How does a helical binder grip a β-sheet, where small hydrophobic side chains lie among polar and charged ones? It has to cover the nonpolar surface closely while leaving each polar group either a partner or access to water. That is the problem posed by this site on single-stranded DNA-binding protein from Bacillota.

The target sequence is: MNLVAFVGNIVEPPKLRESAMGNKFAVMEINVRRAFPNSEGVYEVDTLAVTLWKGIAQTTSEVAQKGDTVAVKGRIQSHTFEGNDGQQHRSYDIIAEYVSLIQKEGQS

We start from a 72-residue minibinder: SPAQDAEDDRVFRRYWLKAVRLMKEELRAGGSPVVLAERLIREFSKETKSPTVFRAMRAFLIEIGRFAEANQ

Predicted structure:
């Protein structure tokens, strides 16, 4: 099983783009509060970049606004690239499978 | 098995959509998202035979309930 799920607030409206192969995509950054406080009692926030493809990218870009609460279900994909030092590096992408708007900013 | 995996994904997706809809209604009505999340966890425990899928959905329901309550 490869599954991630989280709830957070949109950093800025996702912008629909087109890949070199002509596929619609967007990268949406989401602020997610940690479940546990640090030693000072503060709940730190992670900014997570989520890749949206095709229909998910189109639908989400039409409705999502800064500060909106969204739920994301997706998967993690790895990719390897060569750094400026000539060494291989591994990074991870979060690929959205479902994106659900929970609440518009300013609503109670 | 592949057949069980496909069924588990269908059940997970159906329940995700249900949970999101009901949570939005709960927020609009000024109810308790945490209490709703607890009810949905119990209901989902009856819907799936996969312990891994159950744990994933349970974790999600806990988080969406806490997040939704914190935003009230």

Every structure and binding outcome here is a computed prediction, not a measurement. The binder meets the target with helices 1 and 3, and each mutant is made from, and compared with, the best design so far.

The first mutant combines F to Y at position 12, in helix 1, with I to L at position 64, in helix 3. F12 rests on target L3 and K73, and I64 on target I102. The predicted effect on binding is strongly positive. Y12 adds a contact with target Y98, while L64 stays on I102. Better packing at either position could be responsible, and both edits are carried forward.

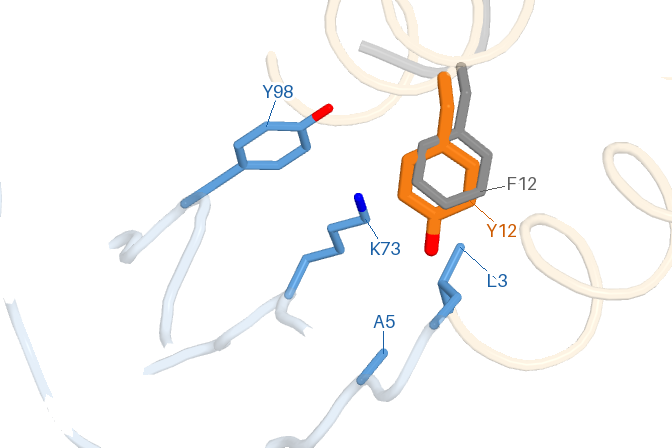
F to Y at position 12, with the old side chain gray, the new one orange, and target L3, A5, K73 and Y98 blue. In every panel, a dashed line is a polar contact in that particular model; the text counts only contacts that most of the models share.

Next comes Y to Q at position 12, replacing the ring that lies against target L3, K73 and Y98. In short, binding is expected to be much worse. No reliable bound arrangement emerges, perhaps because a flexible amide cannot supply the ring's broad packing surface.

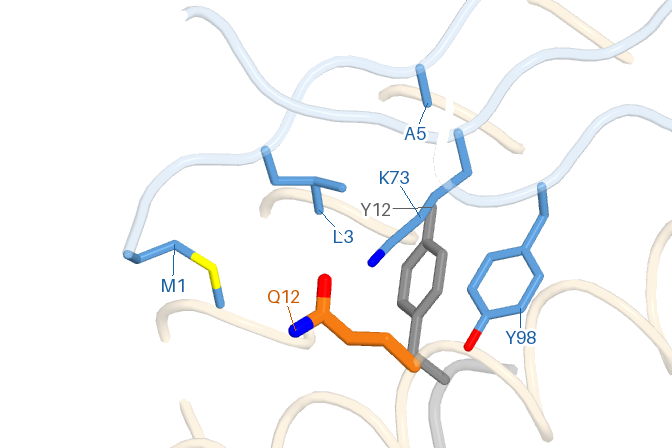
Y to Q at position 12, with target M1, L3, A5, K73 and Y98.

Consider L to K at position 64, where leucine touches target I102. The predicted change in binding is a large decrease. The binder cannot be placed with confidence, and a plausible cause is the cost of burying a charge against a hydrocarbon side chain.

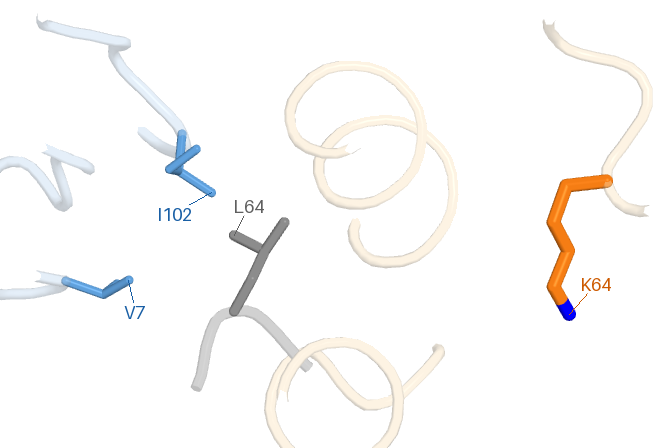
L to K at position 64, with the mutant laid onto the earlier design's pose beside target V7 and I102.

W to Q at position 16 replaces a helix 1 residue that covers target A71, V72, K73 and Y98 and hydrogen-bonds to S100. Relative to the best design so far, the modelled interaction is far weaker. The binder shifts, Q16 only grazes target E18, and binder Y12, V20 and K24 lose their respective contacts with target L3, S100 and I102. The indole seems to anchor the whole helix.

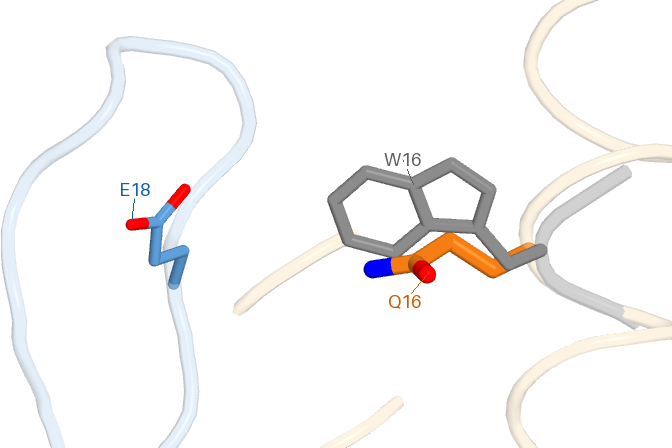
W to Q at position 16, with the old binder laid onto the new pose near target E18.

Now take T to Y at position 52, in helix 3, where threonine touches target M1. The predicted effect is about neutral. Y52 still meets M1, and binder F67 gains contacts with target V32 and R33. Extra contacts need not bring an advantage, and T52 stays.

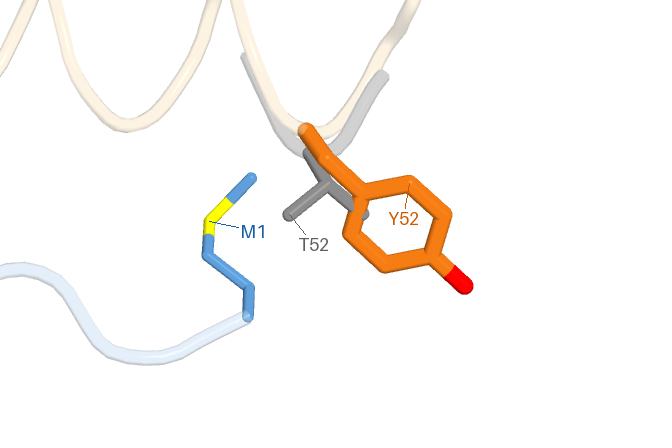
T to Y at position 52, with target M1.

R to V at position 66 alters a helix 3 residue that only brushes target A35. The short version is much worse predicted binding, with no dependable pose. So slight a contact does not explain this, although valine's poor fit to helices may contribute.

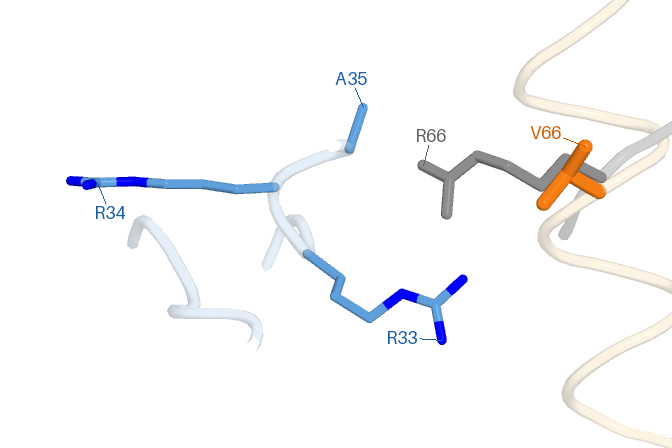
R to V at position 66, with target R33, R34 and A35.

One turn away, E to W at position 63 replaces a glutamate in marginal contact with target V7 and A35. Computed binding shows a large decrease, and the binder's placement becomes uncertain. The indole may be too bulky here, or the negative charge may matter near target R33.

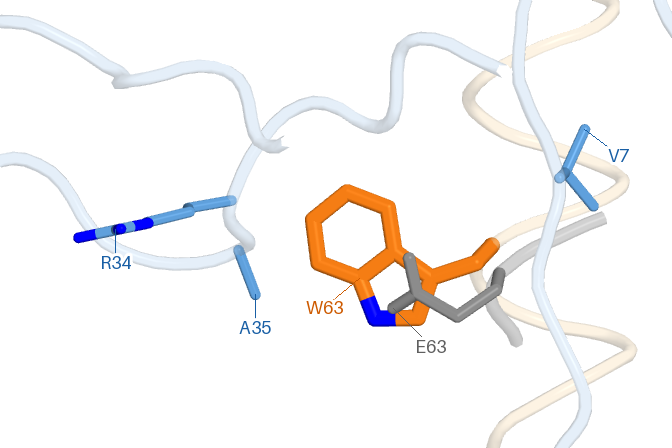
E to W at position 63, with target V7, R34 and A35.

F to L at position 60 exchanges the helix 3 ring that sits on target V7 and A71. Compared with the best design so far, the predicted interaction is far weaker. No convincing complex forms, possibly because leucine cannot fill the space above these small target side chains.

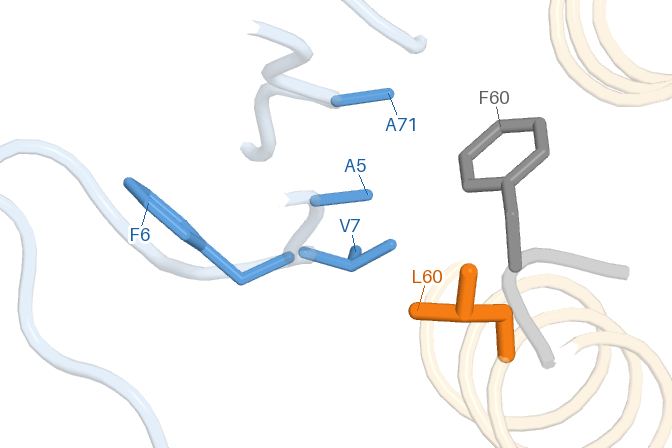
F to L at position 60, with target A5, F6, V7 and A71.

W to L at position 16 returns us to the indole spanning target A71, V72, K73, Y98 and S100. The predicted effect is strongly negative. Leucine reaches only K73 and Y98. Binder R13 and V20 lose packing, while K24 gains a hydrogen bond to target S100 and binder R66 nears the like charge of target R33. With both glutamine and leucine falling short, the position appears to need tryptophan's size and shape, so W16 stays.

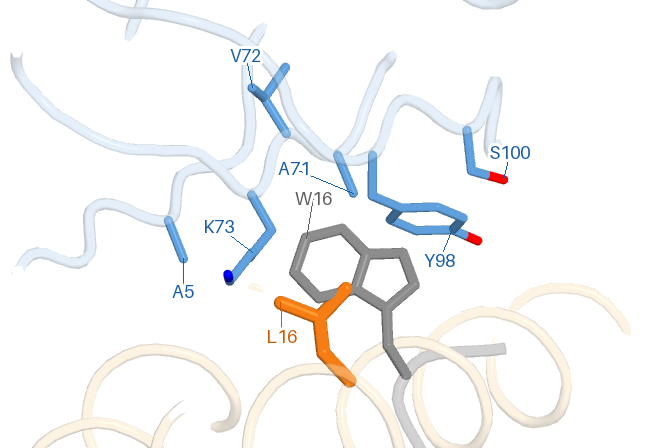
W to L at position 16, with target A5, A71, V72, K73, Y98 and S100.

R to T at position 13 changes a helix 1 residue lying against target Y98. In brief, much better binding is expected. T13 keeps that contact and hydrogen-bonds to target K73. Here too, binder K24 bonds to target S100 and binder R66 approaches target R33. A neutral hydroxyl probably suits the neighborhood of K73 better than another positive charge does. The edit is carried forward.

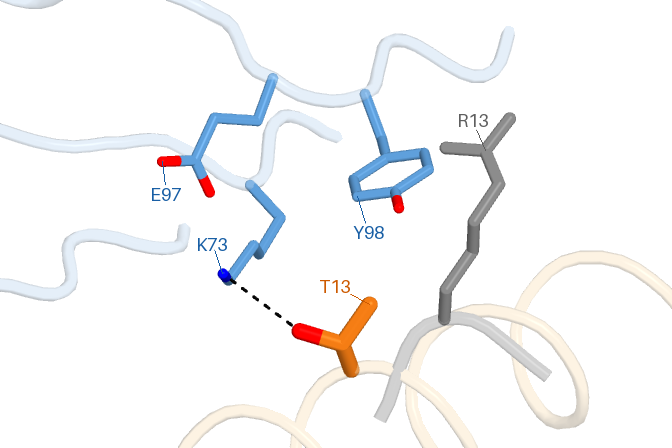
R to T at position 13, with target K73, E97 and Y98.

Q to S at position 72 edits the binder's terminal loop, which skims target Q103, Q107 and S108. The predicted change in binding is essentially none. Serine just grazes Q103, suggesting that this end contributes little, and Q72 is retained.

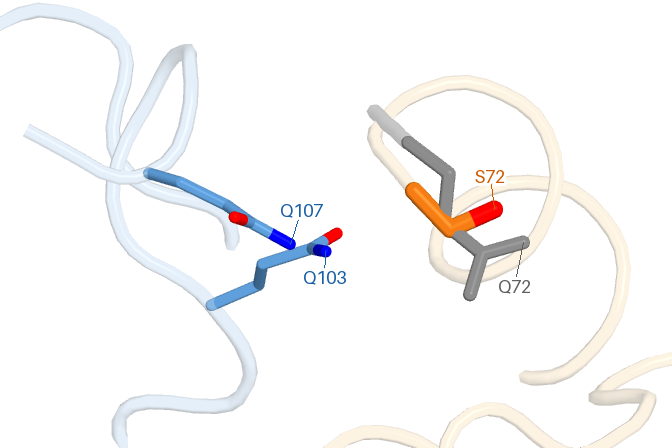
Q to S at position 72, with target Q103 and Q107.

V to Q at position 20 replaces a helix 1 valine nestled against target S100 and I102. Against the best design so far, the modelled interaction is far weaker, and no trustworthy pose is found. A longer, polar side chain probably fits poorly against the isoleucine.

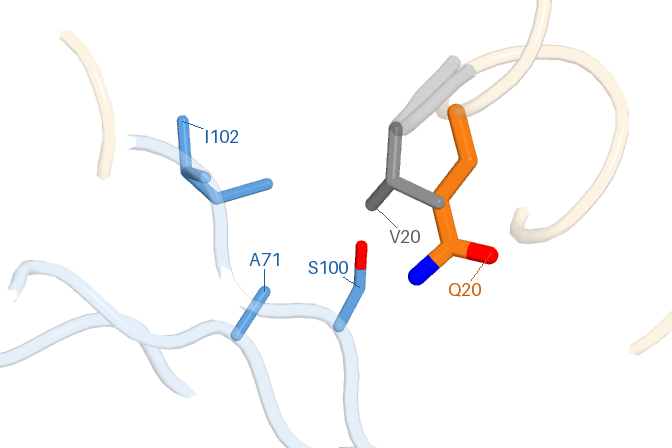
V to Q at position 20, with the mutant laid onto the earlier design's pose beside target A71, S100 and I102.

F to T at position 67 swaps out a helix 3 ring lying across target V7, G8 and N9. The predicted effect on binding is positive. T67 touches only V7, so the contacts alone do not explain the gain, though a small polar residue may suit this partly polar patch. This mutant becomes the best design so far.

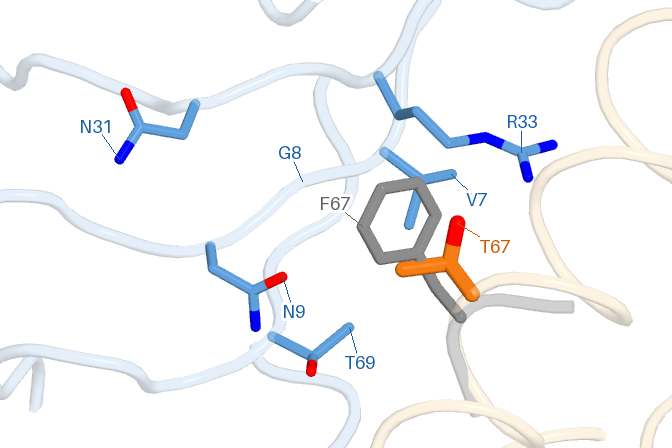
F to T at position 67, with target V7, G8, N9, N31, R33 and T69.

Y to M at position 12 replaces a ring that now contacts target L3, A5 and K73. Put briefly, binding is expected to be worse. Methionine keeps only L3, which suggests that a flexible chain covers this patch less well than a ring. Y12 stays.

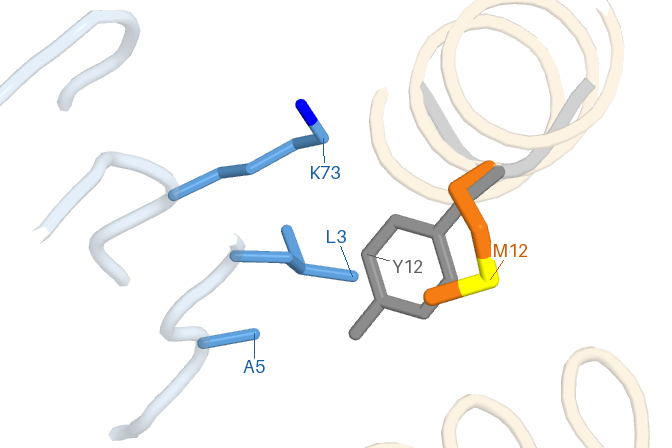
Y to M at position 12, with target L3, A5 and K73.

F to G at position 60 removes a side chain now resting on target A5, F6, V7 and A71. The computed change in binding is a large decrease. Glycine makes no lasting contact, and binder W16 moves from target A71, V72 and Y98 toward A5 and V7, as though filling the vacancy. As with leucine, lost bulk is a likely cause.

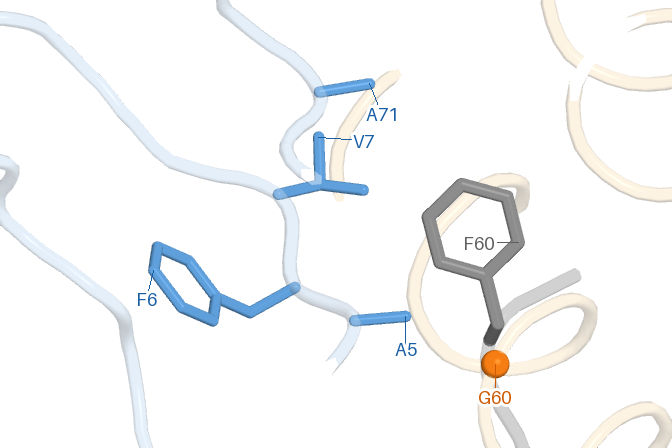
F to G at position 60, with target A5, F6, V7 and A71.

K to V at position 24 changes a helix 1 lysine that hydrogen-bonds to target S100 and leans on I102. Relative to the best design so far, the predicted interaction is neither clearly stronger nor weaker. Valine keeps I102, while binder F60 and L64 lose target V7. The hydrogen bond appears dispensable, but the edit is not kept.

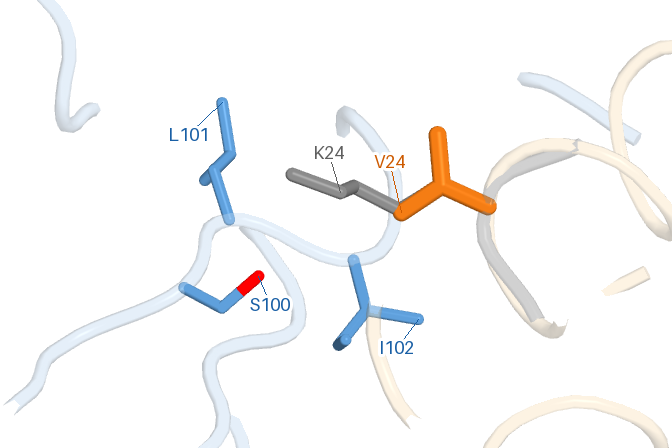
K to V at position 24, with target S100, L101 and I102.

Another mutant pairs D to S at position 5 with Y to F at position 12, both in helix 1. D5 touches target M1 and hydrogen-bonds to its backbone, and Y12 covers target L3, A5 and K73. The predicted effect is about neutral. Both new residues preserve those contacts, though binder F60 loses target V7. The ring at position 12 thus seems to matter more than its hydroxyl. Neither edit is adopted.

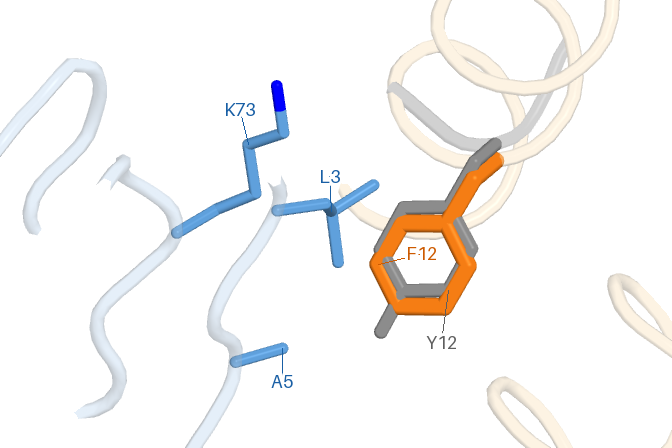
Y to F at position 12, with target L3, A5 and K73.

Now combine D to E at position 9, in helix 1, with N to Q at position 71, in helix 3. D9 forms a salt bridge with target K73 near the like-charged E97, and N71 hydrogen-bonds to target T69. In short, no real change in binding is expected. E9 keeps both charged neighbors and adds target L3. Q71 hydrogen-bonds to target N9, T69 and the backbone of G67 and T69, and touches Q103 and E105. These gains may be offset as binder Y12 loses target K73 and binder F60 and L64 lose target V7. Neither edit is kept.

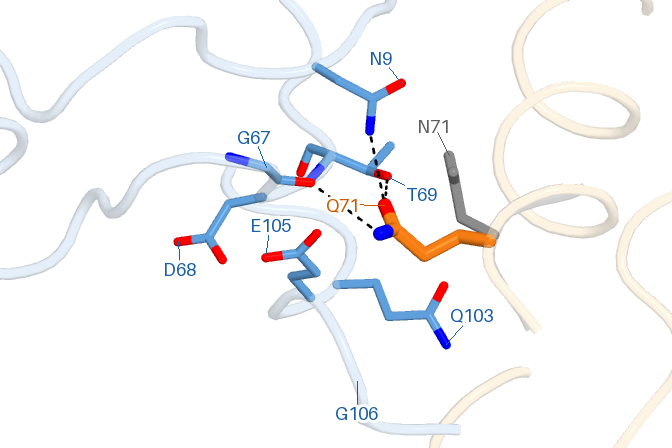
N to Q at position 71, with target N9, G67, D68, T69, Q103, E105 and G106.

The best design overall carries F to Y at position 12, R to T at position 13, I to L at position 64 and F to T at position 67. It is predicted to bind far better than the start, with a confidently modelled interface.

Its sequence is: SPAQDAEDDRVYTRYWLKAVRLMKEELRAGGSPVVLAERLIREFSKETKSPTVFRAMRAFLIELGRTAEANQ

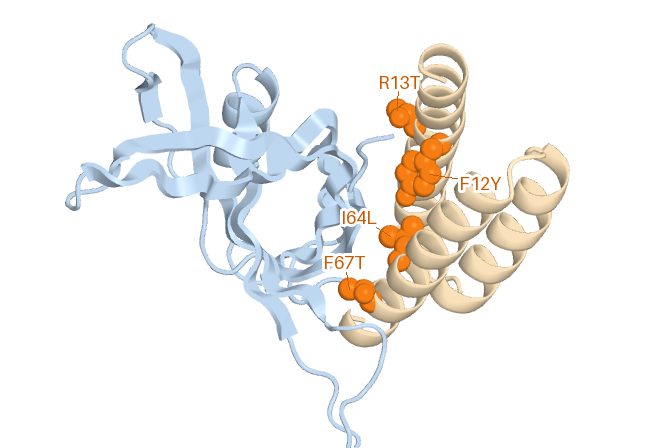
The final complex, with the target pale blue, the binder pale orange and side chains that differ from the start as orange spheres.

What does this target want? The predictions favor a hydrophobic core built from two binder helices. It needs tryptophan at position 16 over target A71, V72, K73 and Y98, phenylalanine at 60 over target A5, V7 and A71, and an aromatic ring at 12 beside target L3 and K73. Aliphatic side chains, valine at 20 and leucine at 64, flank target I102.

Around that core, the predictions favor threonine over arginine at binder position 13 and over phenylalanine at 67. They also favor keeping binder E63, which forms a salt bridge with target R33 in the final design, and binder R66, whose role is less clear. Positions 5, 9, 24, 52, 71 and 72 tolerate the edits tried. What they disfavor is shrinking the core aromatics, placing a polar or charged side chain at 20 or 64, or putting tryptophan at 63 or valine at 66.